KTSC domain-containing protein: a nanobody against the tyrosine strand

A tyrosine near the C-terminal end of the target sets the character of this site: its broad aromatic ring carries a polar hydroxyl, so it can offer a binder both a greasy surface and a hydrogen bond. It belongs to the KTSC domain-containing protein of Chlorogloeopsis fritschii, and the sequence used here may be one domain of that protein. No binding has been measured for anything on this page; structures and outcomes alike are computed.

Target sequence: MSFLKLKSSSLPKPDFLAMKLTQIDSSMITAVGYESGTLRLVFASTGKTVDYFDVPQTTYHKLMESTSKGTFITNNILNCFQYKYVD

Starting nanobody: QVQLQESGGGLVQAGGSLRLSCAASGSMSSLDDAGWYRQAPGKEREQVAGIMIGDFTNYADSVKGRFTISRDNDTVYLQMNSLKPEDTAVYYCAAGRYGRARSRGDYDYWGQGTQVTVSS

Folding the sequences together gives this model.
């Protein structure tokens, strides 16, 4: 296993690399990602990233189809799912 | 541990204004979202206003247009205008520990409360 010591044991796996973000033209958010029930939003005003958990894929698709993503997020996301600020 | 302390409560006549303040013992940078709650005698505690770390706000329908939540680096505020007797309650500040998963209204730290009494 000596050749593996150059690999994984000394380097933590960054979780944020597991999710592709789509850039968004919205006053509220700059990017959206979705994977395995986790919706990731990057907020324009602060640059902060928030993960929302147990979000149905149908909710994600409706968000992406919406004409005002800020209104959709306010009405359907902010108060409906557990969330966590991520750096 | 973080402790929250409310101030600015008191007695005011209907139509008047009060400004509540909420200060943290410790750095506000260890906190994420904050909110103001109230509980009148015989009623359940209800959220009055909330603020996300990015200054996104929400309000109970009963206070929209009259109350304003805000924050700076050290303090969370609730400006209460056009007060009515039904606004009489103990008001509580609440805040979340930065980076913990939560539902809305599931905050980690709570203040002791400040009495607001609105006379008719």
């Amino acid at each position: 296993m000596s050749f593996l010591k150059l690999k994984s044991s000394s380097l933590p796996k960054p979780d944020f690399l597991a999710m592709k973000l789509t850039q968004i033209d919205s006053s509220m958010i700059t990017a959206v990602g979705y994977e395995s029930g986790t919706l990731r939003l990057v907020f324009a005003s602060t640059g902060k990233t928030v993960d929302y958990f147990d979000v149905p894929q149908t909710t994600y698709h409706k968000l992406m189809e919406s004409t005002s993503k800020g209104t959709f997020i306010t009405n359907n996301i902010l108060n409906c799912f557990q969330y966590k600020y991520v750096d | 541990q973080v402790q929250l302390q409310e101030s600015g409560g008191g007695l005011v006549q209907a139509g008047g204004s009060l400004r509540l303040s909420c200060a943290a013992s410790g750095s506000m940078s260890s906190l994420d979202d904050a909110g103001w709650y109230r509980q009148a005698p015989g009623k359940e505690r209800e959220q009055v206003a909330g603020i996300m770390i990015g200054d996104f706000t929400n309000y109970a329908d009963s206070v929209k247009g009259r109350f304003t939540i805000s924050r700076d680096n050290d303090t969370v505020y609730l400006q209460m205008n056009s007060l009515k007797p039904e606004d009489t309650a103990v008001y509580y500040c609440a805040a979340g520990r930065y980076g913990r998963a939560r539902s809305r209204g599931d905050y980690d730290y709570w203040g002791q409360g400040t009495q607001v009494t609105v006379s008719s």

Numbering runs sequentially along each chain and is not an antibody scheme. The tyrosine is target Tyr85, on a strand with target Tyr83 and Lys84. Around it lie target Phe43, Lys48 and Phe53 on other strands, Leu78 and Asn79 in a helix, and Asp54 and Gln82 in loops. In the starting model, binder Asp32 and Asp33 (CDR1), Ile53 (CDR2) and Tyr98 (CDR3) gather at Tyr85. Binder Met52 and Phe56 (CDR2) pack against Leu78, and Phe56 also reaches Met28 and Phe43. Binder Arg102 (CDR3) lies on Tyr83, while Arg104 (CDR3) hydrogen-bonds to Asn79. Each mutant below is compared with the working design, which is the best one so far.

Mutant 1. The changes are D32F in CDR1 and R102Q in CDR3. Together they are predicted to diminish binding, and the starting nanobody stays the working design. Before the change, Asp32 packs against target Tyr85, and Arg102 packs on target Tyr83 while pairing with it backbone to backbone. Neither new side chain can be placed reliably by the model. Both edits remove a charge, but the pair does not show which one does the harm.

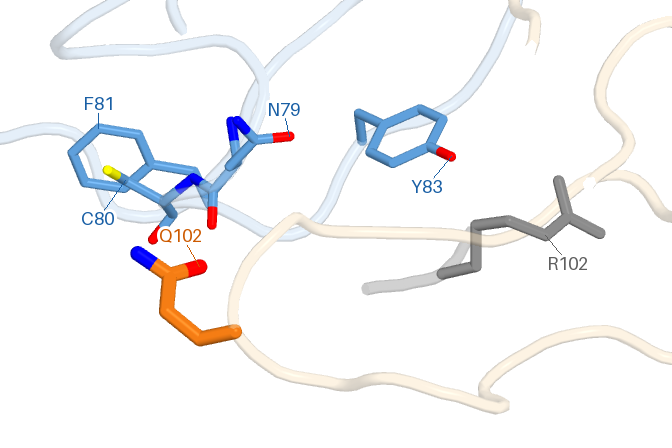
Close-up of R102Q laid onto the earlier design's pose, with the old side chain in gray, the new one in orange and target Asn79, Cys80, Phe81 and Tyr83 in blue. In every panel, a dashed line is a polar contact in that particular model; the text counts only contacts that most of the models share.

Mutant 2. Two glycines are replaced: G54Q in CDR2 and G99W in CDR3. The double mutant underperforms in silico, so neither change is kept. Gly54 lies lightly against target Ser45 and Thr46, and Gly99 just meets target Lys84 and Tyr85. The modelled positions of Gln54 and Trp99 are too uncertain to interpret. Crowding is a plausible cause, since both residues are much larger than glycine, though the blame cannot be divided.

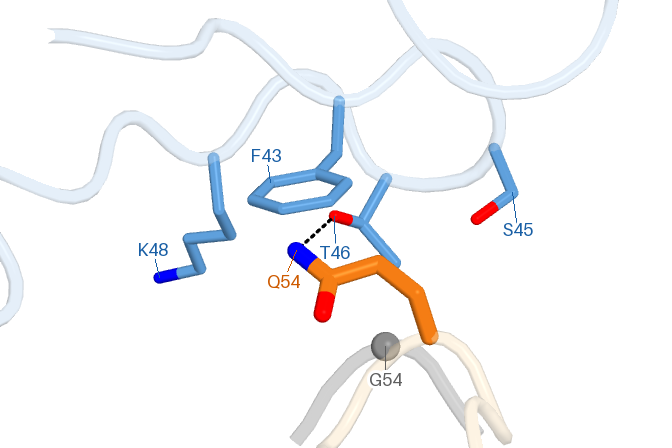
Close-up of G54Q beside target Phe43, Ser45, Thr46 and Lys48.

Mutant 3. I53K is the only change, in CDR2. It comes out far behind in the prediction, and Ile53 stays. This isoleucine packs on target Lys48 and Tyr85, and its backbone hydrogen-bonds to Tyr85. The model offers no dependable position for the lysine. A likely reason is charge: the new side chain is positive and so is neighbouring Lys48.

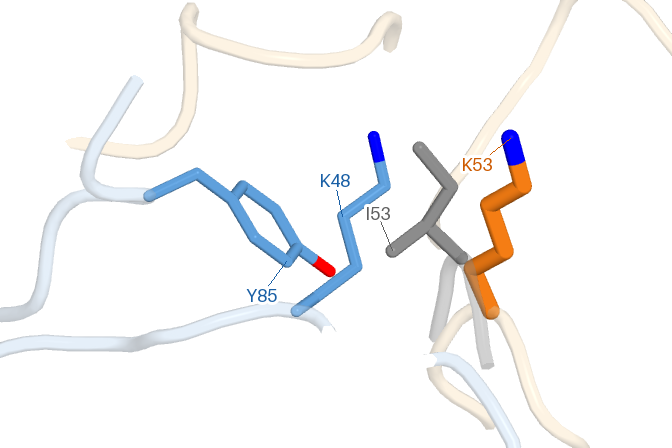
Close-up of I53K with target Lys48 and Tyr85.

Mutant 4. G54T puts a threonine in CDR2. It is superior by the score, and G54T joins the working design. Where Gly54 only grazes target Ser45 and Thr46, Thr54 packs on target Phe43. The backbone hydrogen bond from binder Ile53 to Tyr85 is absent from this model, so the gain comes in spite of a lost contact. Threonine's methyl group probably gives Phe43 a small greasy partner that glycine lacks.

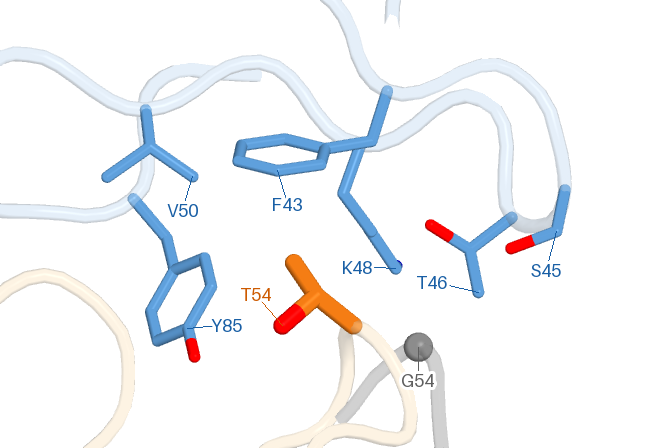
Close-up of G54T with target Phe43, Ser45, Thr46, Lys48, Val50 and Tyr85.

Mutant 5. D33E lengthens an acidic side chain in CDR1. The change is expected to hurt binding badly, and Asp33 is retained. Asp33 hydrogen-bonds to target Tyr83 and Tyr85 and packs against Tyr85. Glu33 keeps the charge, yet its placement cannot be trusted. Since charge is unchanged, the extra length is the likelier problem.

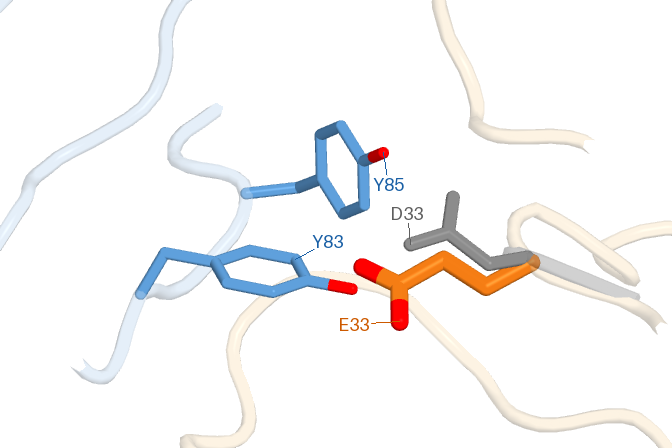
Close-up of D33E laid onto the earlier design's pose, with target Tyr83 and Tyr85.

Mutant 6. Two CDR3 arginines become aliphatic: R102L and R104V. By the score the pair is far inferior, and both arginines remain. Arg102 packs on target Tyr83 and shares a backbone-to-backbone hydrogen bond with it; Arg104 packs on target Asn79 and hydrogen-bonds to it. The model settles on no clear arrangement for either replacement. Valine cannot make a side-chain hydrogen bond to Asn79, which may contribute, but the two effects are not separated.

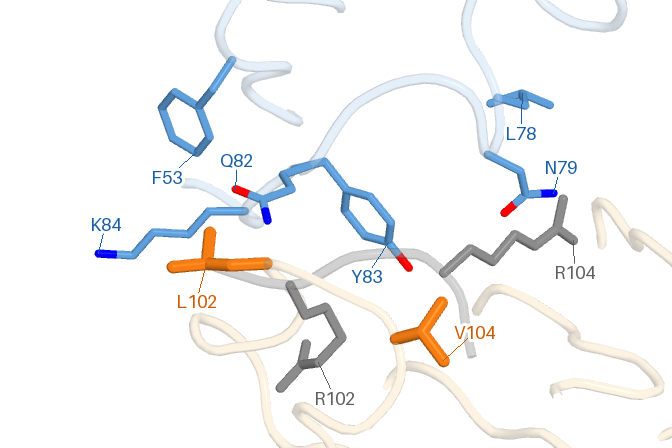
Close-up of R102L and R104V with target Phe53, Leu78, Asn79, Gln82, Tyr83 and Lys84.

Mutant 7. G99L tests a CDR3 glycine on its own. It falls far behind in the prediction, and the working design still carries Gly99. The glycine makes only light contact with target Lys84 and Tyr85, and the leucine's position is left unresolved. Added bulk at a close-fitting spot is a reasonable guess at the cause.

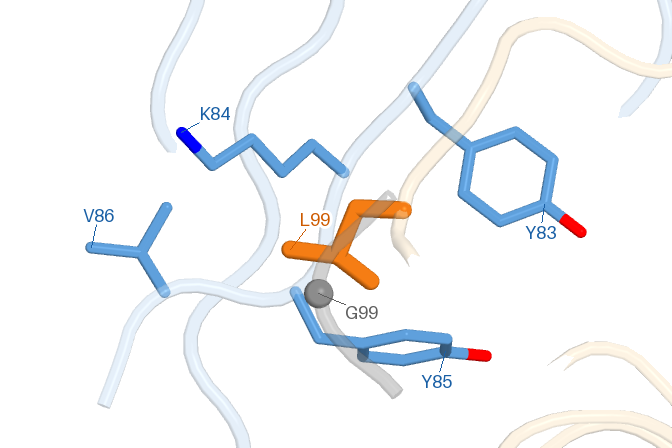
Close-up of G99L laid onto the earlier design's pose, with target Tyr83, Lys84, Tyr85 and Val86.

Mutant 8. G99D places an acid at the same CDR3 position. It is predicted to diminish binding, and the glycine is kept again. Asp99 stays in slight contact with target Lys84 but no longer meets Tyr85, while binder Ala101 newly packs on target Phe53. An acid near a lysine might look promising, and the listed contacts do not explain why it loses.

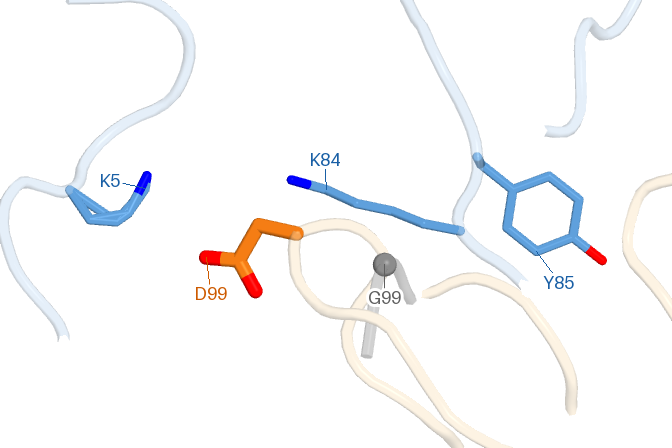
Close-up of G99D with target Lys5, Lys84 and Tyr85.

Mutant 9. The changes are F56I in CDR2 and A101Y in CDR3. The double mutant outperforms the working design in silico and replaces it, so both are carried forward with G54T. Ile56 still packs on target Met28 and Phe43 but gives up the contact Phe56 made with Leu78. Ala101 just meets target Phe53, Tyr83 and Lys84, whereas Tyr101 packs firmly on Phe53 and Lys84. The larger aromatic surface at 101 may help, though the share due to each change is unknown.

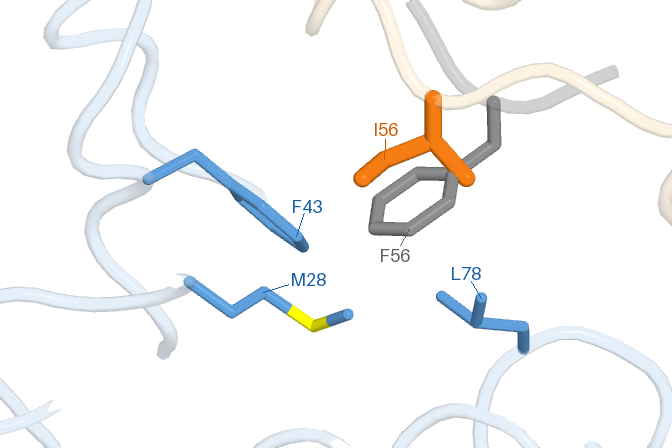
Close-up of F56I with target Met28, Phe43 and Leu78.

Mutant 10. T54I in CDR2 is combined with Y101W in CDR3. The prediction barely moves, and the working design keeps Thr54 and Tyr101. Ile54 still packs on target Phe43, and its backbone gains a hydrogen bond to Ser45. Trp101 spreads over target Asp51, Phe53, Gln82, Tyr83 and Lys84, while binder Ile56 trades Met28 for Leu78. The wider contact brings no predicted gain, and the contacts do not say why.

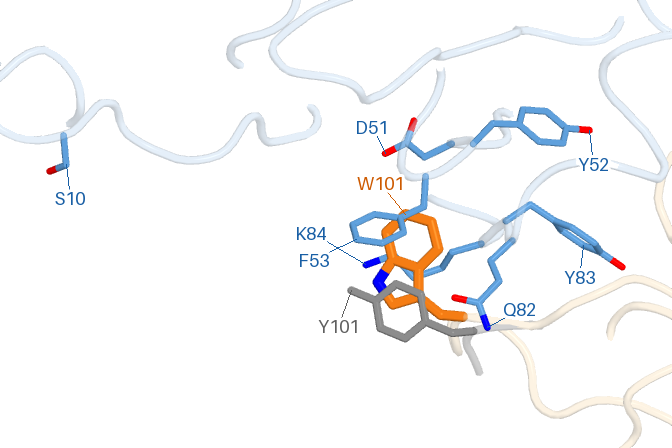
Close-up of Y101W with target Ser10, Asp51, Tyr52, Phe53, Gln82, Tyr83 and Lys84.

Mutant 11. R102G strips a CDR3 side chain back to hydrogen. Binding is expected to be hurt severely, so Arg102 stays. Arg102 packs on target Tyr83 and also pairs with it through the backbone. Glycine still has a backbone for such a bond, but the model does not place it with confidence. Loss of the side chain's packing on Tyr83 is the simplest explanation.

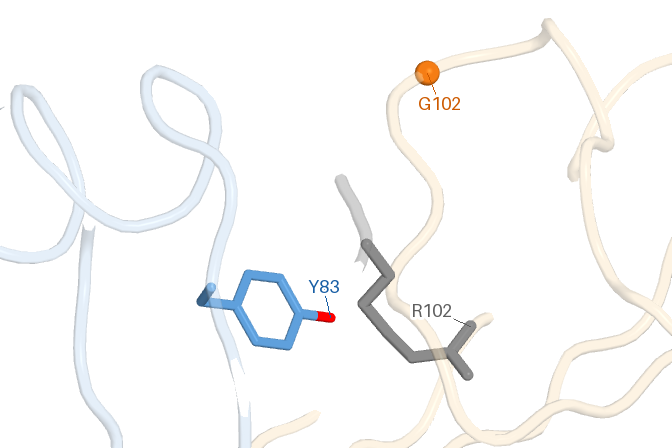
Close-up of R102G laid onto the earlier design's pose, with target Tyr83.

Mutant 12. Y101R swaps an aromatic for a positive charge in CDR3. It is predicted to boost binding, and Arg101 enters the working design beside Thr54 and Ile56. Tyr101 packs on target Phe53 and Lys84. Arg101 keeps Phe53, leaves Lys84, packs on and hydrogen-bonds to Gln82, and forms a salt bridge with Asp54. Binder Ile56 also gains packing on Leu78. The opposite charge of Asp54 is the probable attraction.

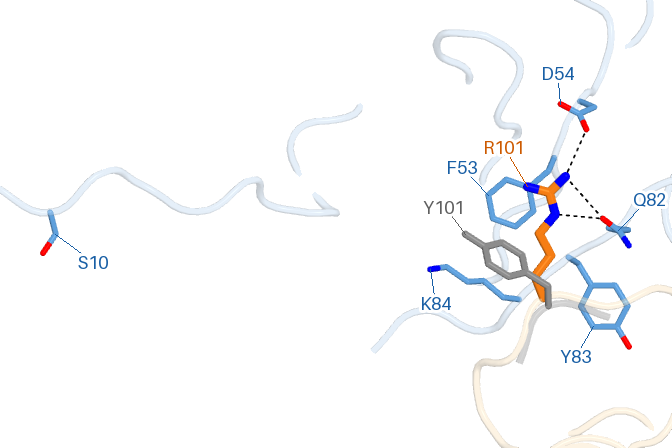
Close-up of Y101R with target Ser10, Phe53, Asp54, Gln82, Tyr83 and Lys84.

Mutant 13. M52F in CDR2 comes with R104A in CDR3. The pair is inferior by the score, and the working design is unchanged. Phe52 keeps Met52's packing on target Tyr83 and adds Leu78. Ala104 still touches Asn79 but loses Arg104's hydrogen bond to it and its packing on Leu78. That lost polar contact may outweigh the added aromatic surface, although the changes are not tested apart.

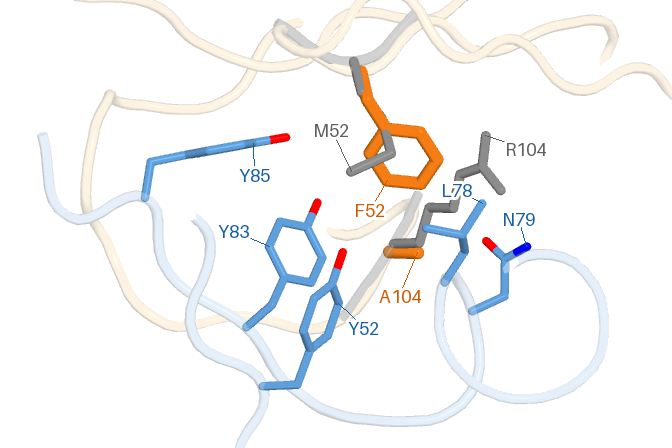
Close-up of M52F and R104A with target Tyr52, Leu78, Asn79, Tyr83 and Tyr85.

Mutant 14. S103D and R104M are neighbouring changes in CDR3. Together they come out far behind in the prediction, and Ser103 and Arg104 are kept. Ser103 only skims target Gln82 and Tyr83; Arg104 packs on Leu78 and hydrogen-bonds to Asn79. Both new residues are poorly defined in the model. Methionine is a poor substitute for arginine in polar contacts, but Asp103 could equally be at fault.

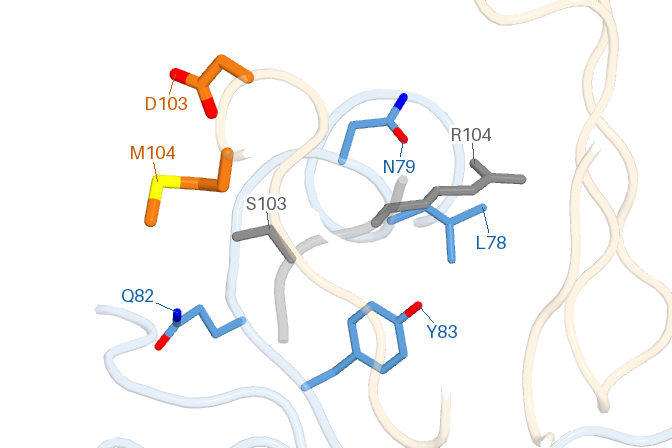
Close-up of R104M and S103D laid onto the earlier design's pose, with target Leu78, Asn79, Gln82 and Tyr83.

Mutant 15. M52V in CDR2 is paired with R102Y in CDR3. The combination is predicted to diminish binding strongly, and neither change is adopted. Met52 and Arg102 both pack on target Tyr83, and Arg102 adds its backbone pairing there. No firm placement emerges for Val52 or Tyr102. Valine's smaller reach may cost some packing, but the pair leaves the cause open.

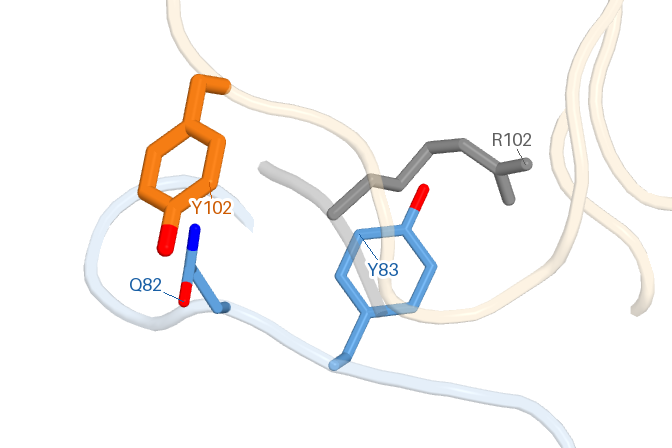
Close-up of R102Y laid onto the earlier design's pose, with target Gln82 and Tyr83.

Mutant 16. R101L and R102H replace adjacent CDR3 arginines. The double mutant underperforms in silico, so both arginines stay. Leu101 packs on target Phe53, Gln82, Tyr83 and Lys84 but loses the salt bridge with Asp54 and the hydrogen bond to Gln82. His102 keeps both the packing and the backbone pairing with Tyr83. The missing charge at 101 is therefore the likelier cause, without being proven.

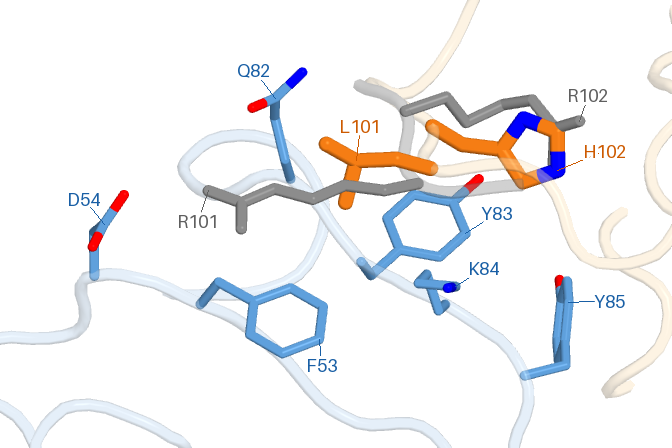
Close-up of R101L and R102H with target Phe53, Asp54, Gln82, Tyr83, Lys84 and Tyr85.

Mutant 17. D33G removes the acidic side chain in CDR1. It is far inferior by the score, and Asp33 remains. The aspartate hydrogen-bonds to target Tyr83 and Tyr85 and packs on Tyr85. Gly33 has no side chain to do either, which probably accounts for the loss, although its modelled position is itself unreliable.

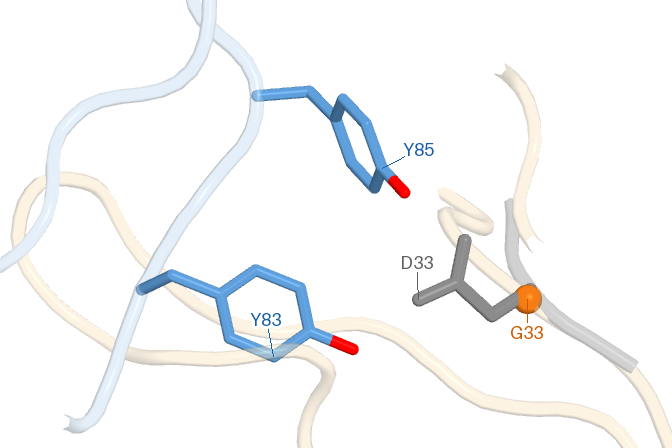
Close-up of D33G laid onto the earlier design's pose, with target Tyr83 and Tyr85.

Mutant 18. Y98H exchanges one CDR3 ring for a smaller one. In the prediction it runs level with the working design, which keeps Tyr98. Tyr98 packs on target Tyr85, while His98 makes only glancing contact with Tyr85 and Asp87. The weaker contact carries no visible penalty, perhaps because this residue contributes little.

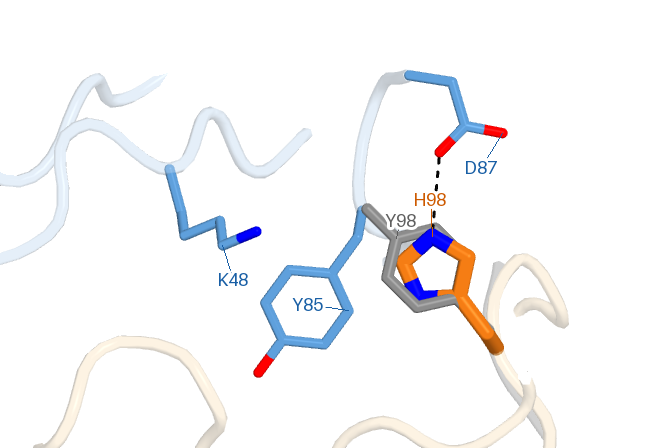
Close-up of Y98H with target Lys48, Tyr85 and Asp87.

Mutant 19. Y98K puts a flexible positive side chain at the same place. The score is essentially unchanged, and Tyr98 stays. Lys98 holds no lasting contact with the target. Elsewhere, binder Met52 gains packing on target Tyr85 and binder Ile56 loses Leu78. Those shifts may offset each other.

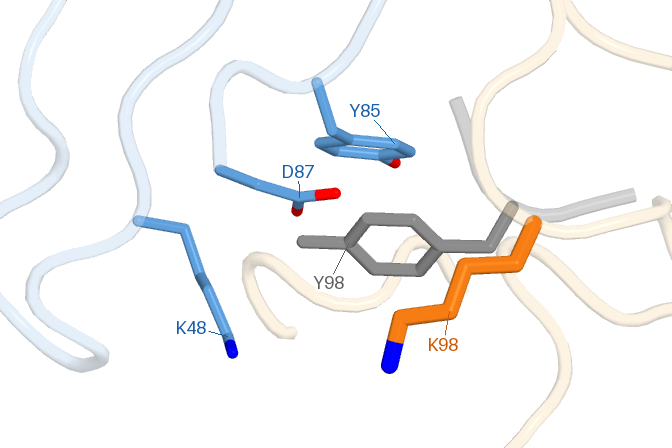
Close-up of Y98K with target Lys48, Tyr85 and Asp87.

The best design overall is mutant 12, which carries G54T, F56I and A101R relative to the start. It is predicted to be far better than the starting nanobody, with moderate confidence in its modelled interface.

Best design: QVQLQESGGGLVQAGGSLRLSCAASGSMSSLDDAGWYRQAPGKEREQVAGIMITDITNYADSVKGRFTISRDNDTVYLQMNSLKPEDTAVYYCAAGRYGRRRSRGDYDYWGQGTQVTVSS

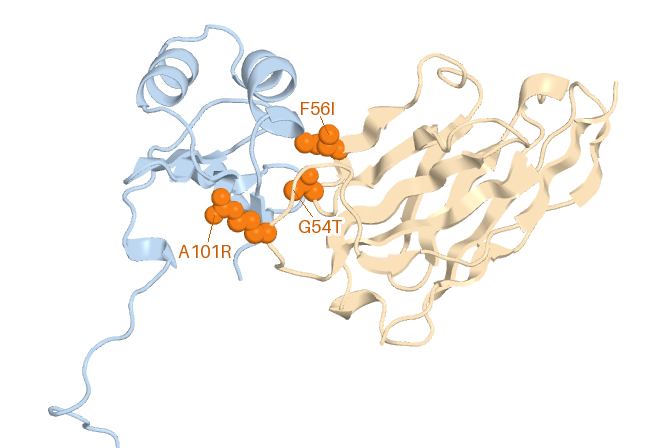
The whole complex, with the target in pale blue, the binder in pale orange and the side chains that differ from the start shown as orange spheres.

What this target wants from a binder

The predictions favor a short acid at binder position 33, facing target Tyr83 and Tyr85: glutamate and glycine, each tried alone, both fall far behind. At 53 they favor a greasy side chain against Tyr85 and Lys48, and lysine there is best avoided. Arginine is the safest choice at 102, over Tyr83. Glycine alone costs a great deal, and glutamine, leucine, tyrosine and histidine all lose as well, though always alongside another change.

Position 101 rewards a side chain that covers target Phe53 and also answers the charge of Asp54, and arginine does both. Tyrosine arrives in a winning pair, tryptophan in a neutral one and leucine in a losing one, so broad greasy contact alone does not seem to be enough. At 54, threonine beside Phe43 is predicted to be better than glycine. Isoleucine in a pair changes nothing, and glutamine appears only in a losing pair.

Gly99 is best left alone, since leucine and aspartate each lose there. Arg104, near Asn79 and Leu78, also looks worth keeping, but valine, alanine and methionine were tried only in company. The same doubt covers Asp32 and Met52, whose replacements appear only in losing pairs, and Ile56, which came in together with a change at 101. Tyr98 is the tolerant position: histidine and lysine both leave the prediction about level, which makes it a natural place to vary for other reasons.